The target is an IPExxxVDY family protein from Bacteroidota.

Target sequence: MKVLKLSVDDFCDYHLIAVYTHLQDYKLAYYLNKVLKLHLCREHEKPCLYCPHTQNTYPYYRWEDTLLRVTWHCIANKLSGSQQLEDGFFSTTNTVHYLIDKLKKVDFFLKIDTEGTFNAQQIIAKIQQIPATNAHTVALNTLNIKHKLLFQEC

Starting minibinder: SEEEKEDQDALKELIETMKRLLQQLKNTPPGDTKKRKEIMMKYNQVKRMYIQLQKIVAILRAQ

Structures and outcomes alike are computed here, so every verdict rests on a prediction rather than a measurement.

## Step 1: Leu60 to Tyr

Is predicted binding impaired by swapping the binder's Leu60 to Tyr? Yes, severely. Leu60, near the end of the second helix, rests against the target's Leu6 and Ser7. With tyrosine, the binder cannot be placed reliably, perhaps because the ring needs too much room. The starting design remains the incumbent, the best so far.

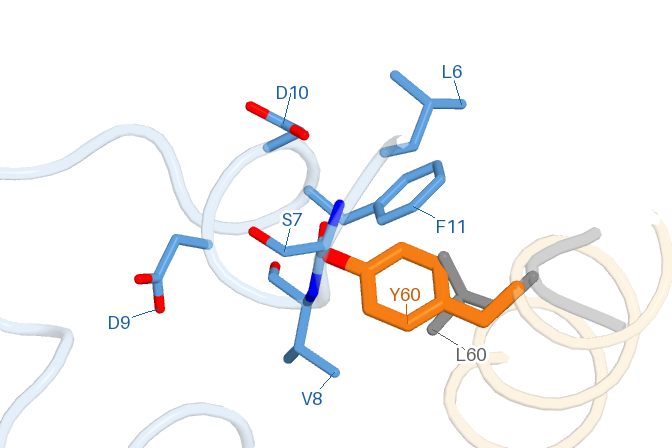
Leu60 to Tyr, overlaid on the earlier pose, with the old side chain gray, the new one orange, and target residues including Leu6, Ser7 and Phe11 blue. These views use one predicted model apiece and draw its polar contacts as dashes; a bond that most other predictions lack is treated as absent in the text.

## Step 2: Thr17 to Tyr

Does Thr17 to Tyr strengthen the binder's hold on the target? No, predicted binding gets much weaker. From the first helix, Thr17 touches the target's Tyr50 and Pro52. The variant has no convincing bound arrangement, suggesting that a bulky aromatic does not fit beside those two rings.

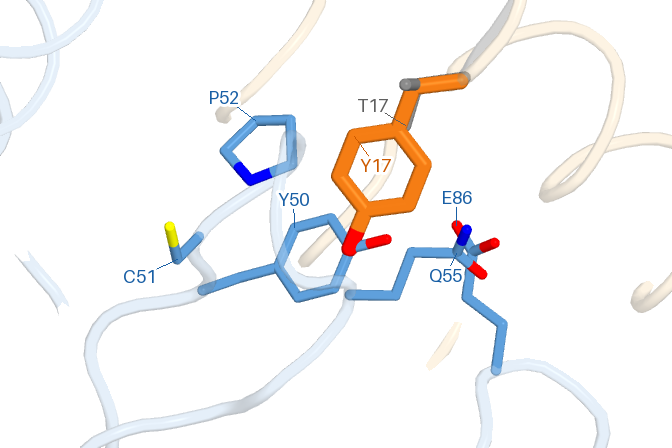
Thr17 to Tyr, overlaid on the earlier pose near target Tyr50, Pro52 and Gln55.

## Step 3: Thr17 to Ser and Lys42 to Ala

Weaker or stronger: the binder with Thr17 to Ser and Lys42 to Ala? Stronger, in the prediction. Ser17 only grazes the target's Tyr50 and Pro52, where threonine packed against them. Ala42, on the second helix, keeps lysine's contact with Tyr50, and the binder's Leu21 now meets that residue too.

Smaller side chains may let Tyr50 settle against both helices, though neither swap can be credited alone. Both enter the incumbent.

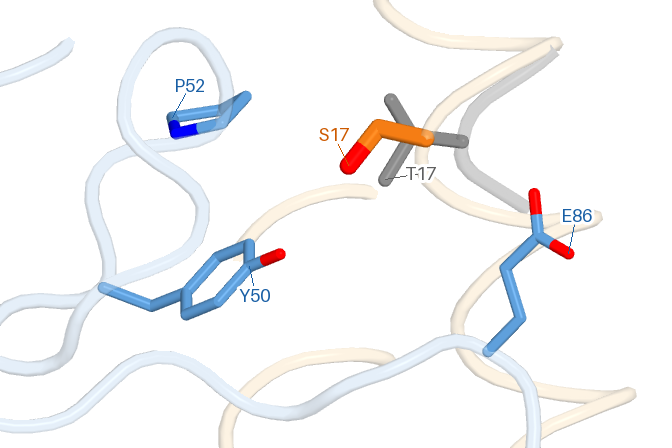
Thr17 to Ser beside target Tyr50, Pro52 and Glu86.

## Step 4: Leu21 to Ile

Is complex formation favoured or disfavoured by Leu21 to Ile? Strongly disfavoured, by the computation. Leucine on the first helix lies against the target's Tyr50, whereas isoleucine yields no dependable pose. The two are equal in size, so isoleucine's branching nearer the backbone is a plausible cause. Leu21 stays.

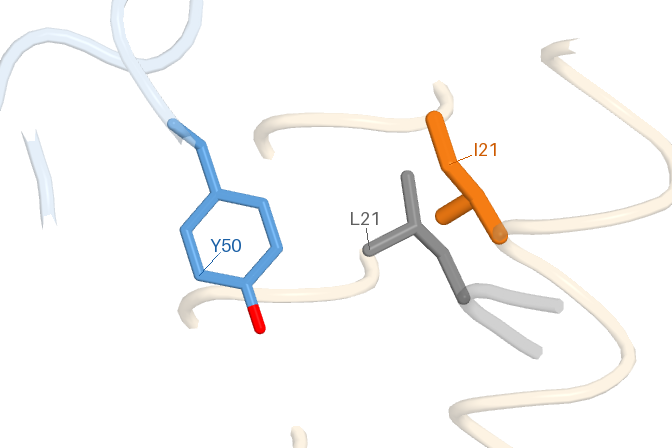
Leu21 to Ile beside target Tyr50.

## Step 5: Ala42 to Leu

Is predicted binding impaired by Ala42 to Leu? Yes, it is. Leucine still touches the target's Tyr50. The binder even gains a hydrogen bond from Glu13 to target His53, and packing from Val46 to target Pro52. These gains don't explain the decline, although crowding near Tyr50 might. The incumbent keeps alanine.

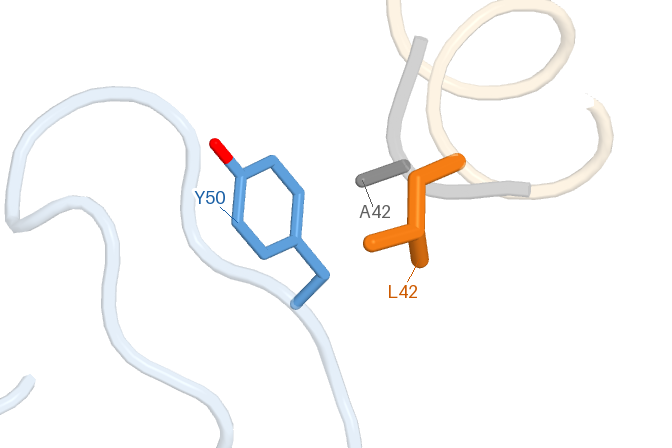
Ala42 to Leu next to target Tyr50.

## Step 6: Gln52 to Tyr

Does Gln52 to Tyr strengthen binding? No, it is predicted to weaken it. Gln52, on the second helix, leans on the target's Leu149. Tyrosine keeps that contact, reaches target Gln152 and hydrogen-bonds to the backbone of target Phe11. However, the binder's Glu6 and Arg20 lose touch with target Ile145 and Gln55, respectively. The local gain may come at the first helix's expense, and the swap is dropped.

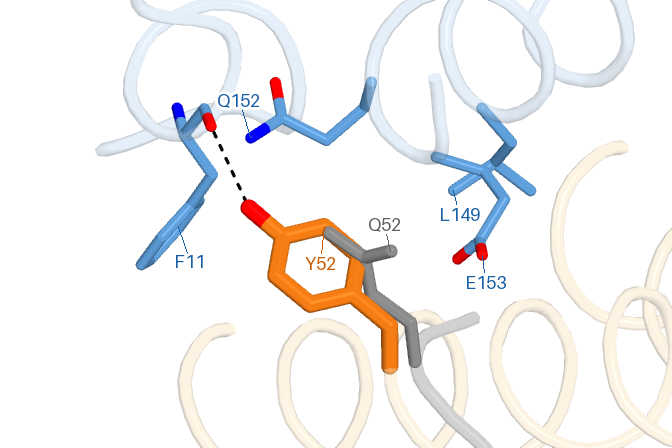
Gln52 to Tyr among target Phe11, Leu149, Gln152 and Glu153.

## Step 7: Leu21 to Ala

Weaker or stronger: the binder with Leu21 to Ala? Far weaker, as modelled, and with no trustworthy placement. Alanine is probably too short to replace leucine's contact with the target's Tyr50. Taken with the isoleucine result, this suggests that position 21 needs both reach and a particular shape.

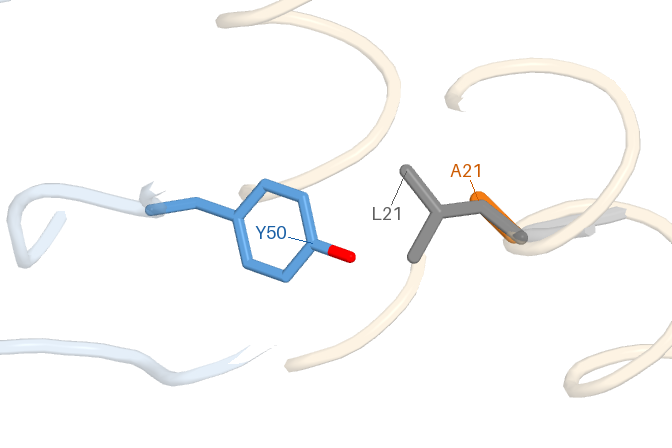
Leu21 to Ala, overlaid on the earlier pose beside target Tyr50.

## Step 8: Arg48 to Leu

Is complex formation favoured or disfavoured by Arg48 to Leu? It is predicted to be heavily disfavoured. Arg48, on the second helix, forms a salt bridge with the target's Glu153. Uncharged leucine cannot, and the binder's position becomes uncertain. The charge pair looks like an anchor, and the incumbent retains it.

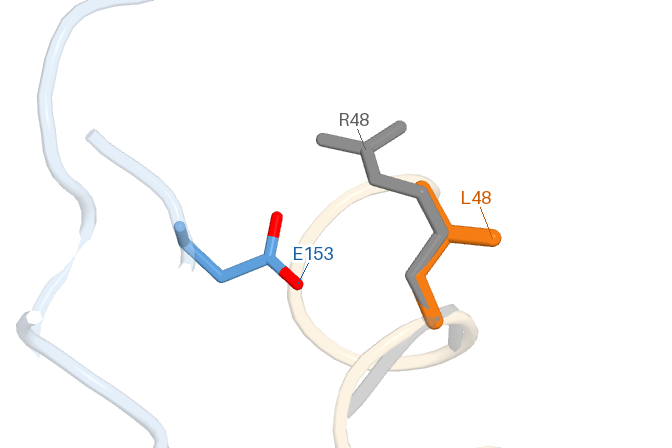
Arg48 to Leu, overlaid on the earlier pose beside target Glu153.

## Step 9: Ala42 to Trp

Is modelled binding impaired by Ala42 to Trp? Yes, greatly. Tryptophan extends beyond the target's Tyr50 to its Pro47 and Cys48, but the binder shifts. Its Gln45 loses a hydrogen bond to the Tyr50 backbone, while its Glu6 and Arg20 part from target Ile145 and Gln55. With leucine worse and tryptophan far worse, this spot seems to suit something small.

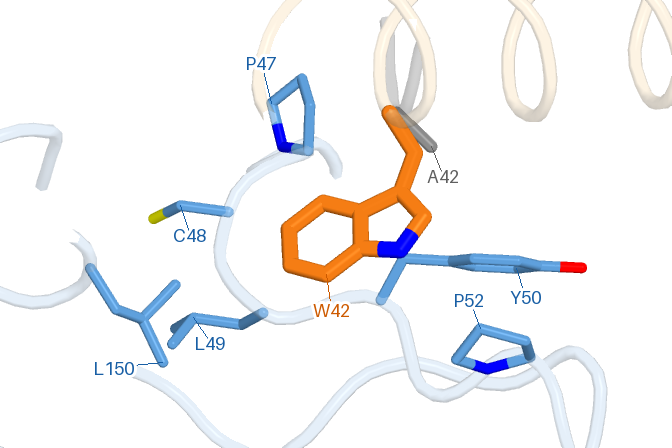
Ala42 to Trp with target residues including Pro47, Cys48 and Tyr50.

## Step 10: Gln63 to Trp

Does Gln63 to Trp strengthen binding? No, computed binding falls sharply. Gln63, the binder's last residue, nestles against the target's Lys5 and Leu6 and hydrogen-bonds to the Leu6 backbone. Tryptophan leaves no credible pose. A slim polar side chain may suit this stretch of target backbone better than a broad ring.

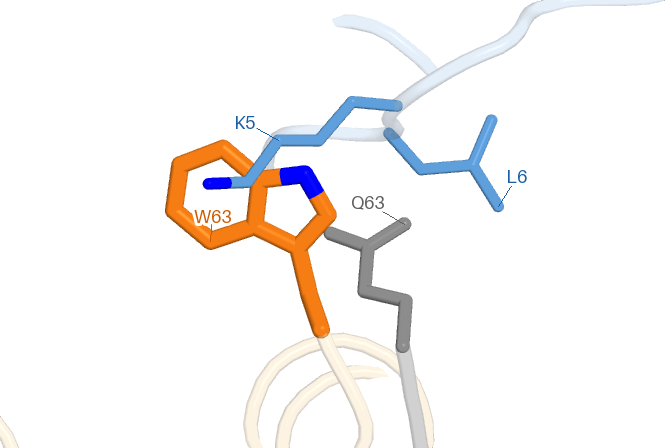
Gln63 to Trp, overlaid on the earlier pose near target Lys5 and Leu6.

## Step 11: Asp7 to Met

Weaker or stronger: the binder with Asp7 to Met? Stronger, according to the prediction. Early in the first helix, aspartate hardly reaches the target's Ile145, while methionine settles against both Ile145 and Val8. A flexible, nonpolar chain is likely a better partner for these greasy residues than a charged one.

The binder's Glu3 also picks up target Ser7 and Val8, hydrogen-bonding to the latter's backbone, although binder Leu53 loses Ile145. Met7 joins the incumbent.

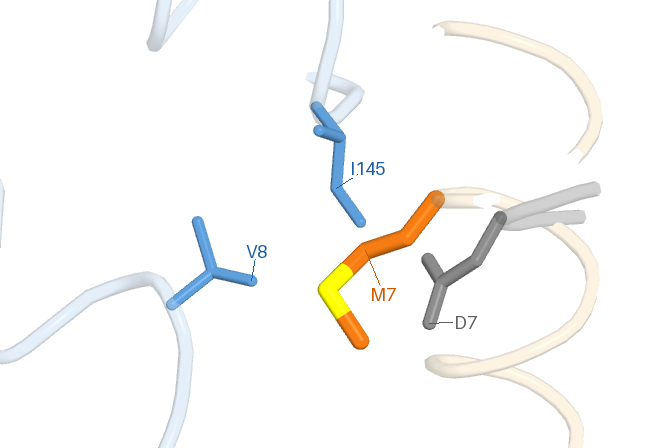
Asp7 to Met with target Val8 and Ile145.

## Step 12: Gln52 to Arg

Is complex formation favoured or disfavoured by Gln52 to Arg? Neither; the prediction is about the same. Arginine keeps the target's Leu149 and adds its Gln152. Meanwhile, the binder's Leu14 and Val46 come off target Pro52, and its Arg20 loses a hydrogen bond to target Gln55. Gains and losses may cancel, and the incumbent is unchanged.

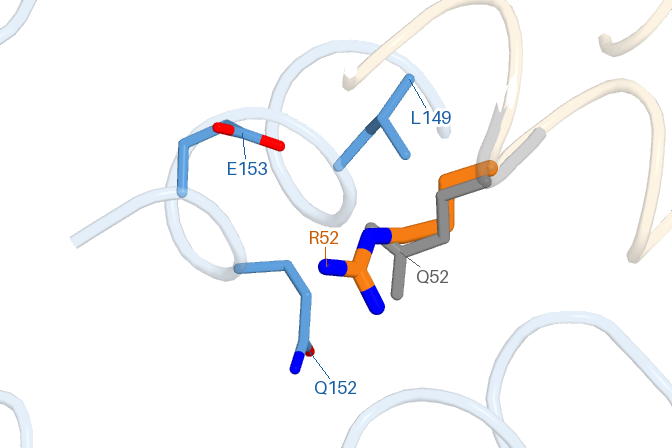
Gln52 to Arg near target Leu149, Gln152 and Glu153.

## Step 13: Leu60 to Gly

Is predicted binding impaired by Leu60 to Gly? Yes, badly. In the incumbent, Leu60 touches the target's Leu6, Ser7 and Phe11, but glycine makes no lasting contact. Binder Ile59 picks up Leu6, while binder Glu3 and Glu6 lose target Val8 and Asn144, respectively. Removing the side chain probably leaves a gap, and glycine may also loosen the helix.

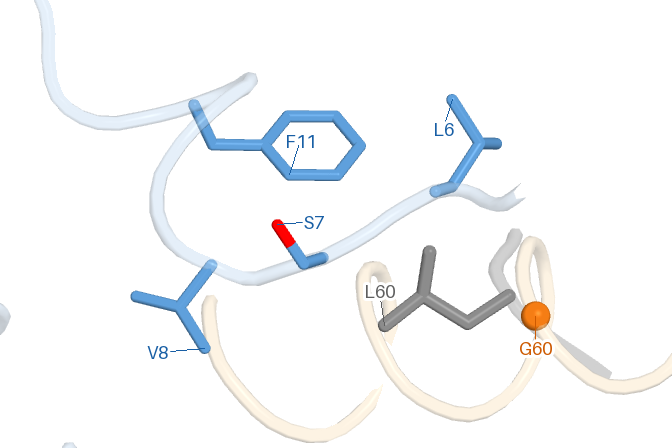
Leu60 to Gly beside target Leu6, Ser7, Val8 and Phe11.

## Step 14: Ile56 to Tyr

Does Ile56 to Tyr strengthen binding? No, binding is expected to weaken. Ile56, on the second helix, sits against the target's Phe11. Tyrosine keeps that partner and adds target Leu149, but binder Glu3 leaves target Ser7, and binder Arg20 loses its hydrogen bond to target Gln55. Accommodating the ring may disturb the fit elsewhere, and isoleucine stays.

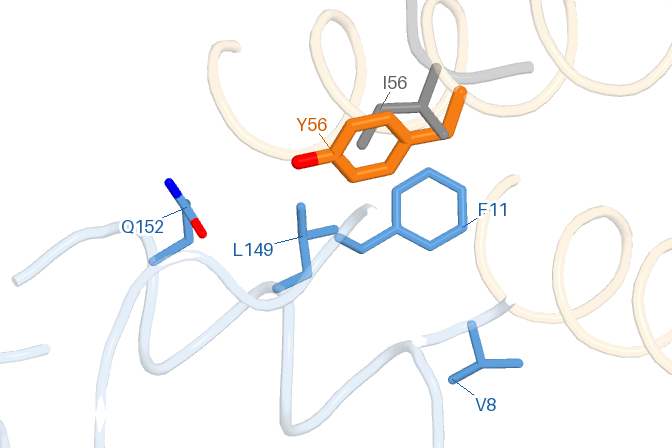
Ile56 to Tyr among target Val8, Phe11, Leu149 and Gln152.

## Step 15: Arg48 to Phe and Leu60 to Asp

Weaker or stronger: the binder with Arg48 to Phe and Leu60 to Asp? Much weaker in the prediction, with no reliable pose. Phenylalanine cannot form arginine's salt bridge to target Glu153, and aspartate puts a charge where leucine met target Leu6, Ser7 and Phe11. Either could be damaging, but their effects can't be separated here. Neither is kept.

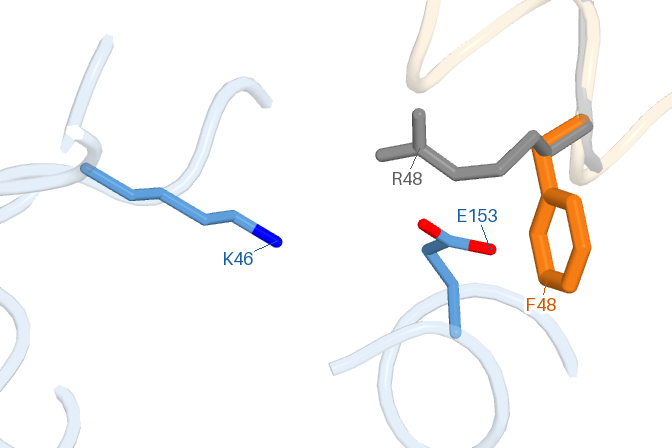
Arg48 to Phe, overlaid on the earlier pose near target Lys46 and Glu153.

## Step 16: Gln52 to Leu

Is complex formation favoured or disfavoured by Gln52 to Leu? Favoured, as computed. Where glutamine touched the target's Leu149, leucine also meets its Gln152 and Glu153. Binder Arg48 gains a hydrogen bond to the Glu153 backbone, and binder Ile56 reaches target Val8. In exchange, binder Glu3 loses target Ser7 and its hydrogen bond to Val8, and binder Glu6 loses target Asn144.

A compact, nonpolar side chain may fit beside Leu149 better than polar glutamine, long arginine or bulky tyrosine. Leu52 enters the incumbent.

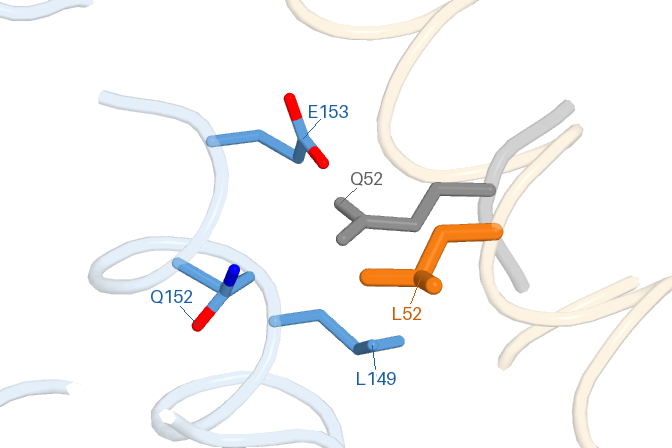
Gln52 to Leu with target Leu149, Gln152 and Glu153.

## Step 17: Met41 to Leu

Is predicted binding impaired by Met41 to Leu? No, it's roughly preserved. Met41, on the second helix, lies along the target's Glu45 and Lys46, whereas leucine only brushes Glu45. That packing against charged loop residues apparently contributes little. With no clear gain, the incumbent keeps methionine.

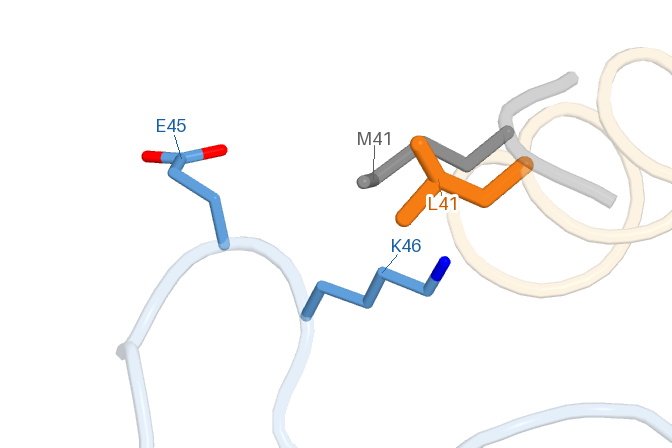
Met41 to Leu near target Glu45 and Lys46.

## What this target wants

The best design carries Asp7 to Met, Thr17 to Ser, Lys42 to Ala and Gln52 to Leu. It is predicted to bind far better than the start, with a confidently modelled interface.

Final sequence: SEEEKEMQDALKELIESMKRLLQQLKNTPPGDTKKRKEIMMAYNQVKRMYILLQKIVAILRAQ

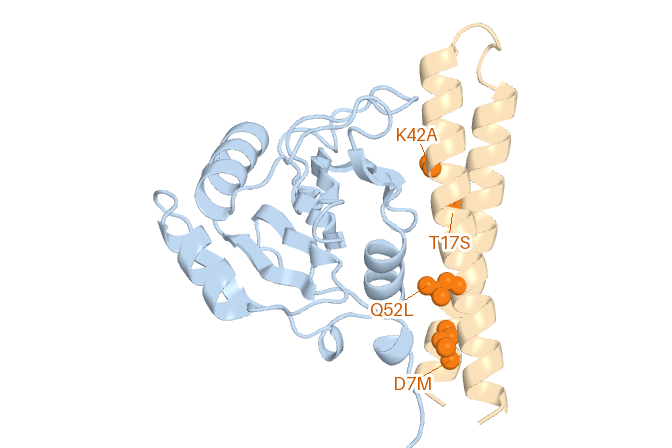
The final complex, with the target pale blue, the binder pale orange and the side chains changed from the start as orange spheres.

Around the target's Tyr50, the predictions favour leucine at binder position 21 and small residues at 17 and 42, although serine and alanine arrived there together. Across the target's Leu6, Val8, Phe11, Ile145 and Leu149, they favour medium-sized, nonpolar binder side chains: Met7, Leu52, Ile56 and Leu60. The binder's Val46, Met49, Leu53 and Ile59 add further packing but were never varied.

Among polar contacts, the predictions favour keeping binder Arg48 paired with target Glu153, and binder Gln63 against the backbone of target Leu6. Position 41 accepts methionine or leucine. They argue against trimming Leu21 or Leu60, and against the aromatic swaps tried at 17, 42, 52, 56, 60 and 63, even where the larger side chain touches more of the target.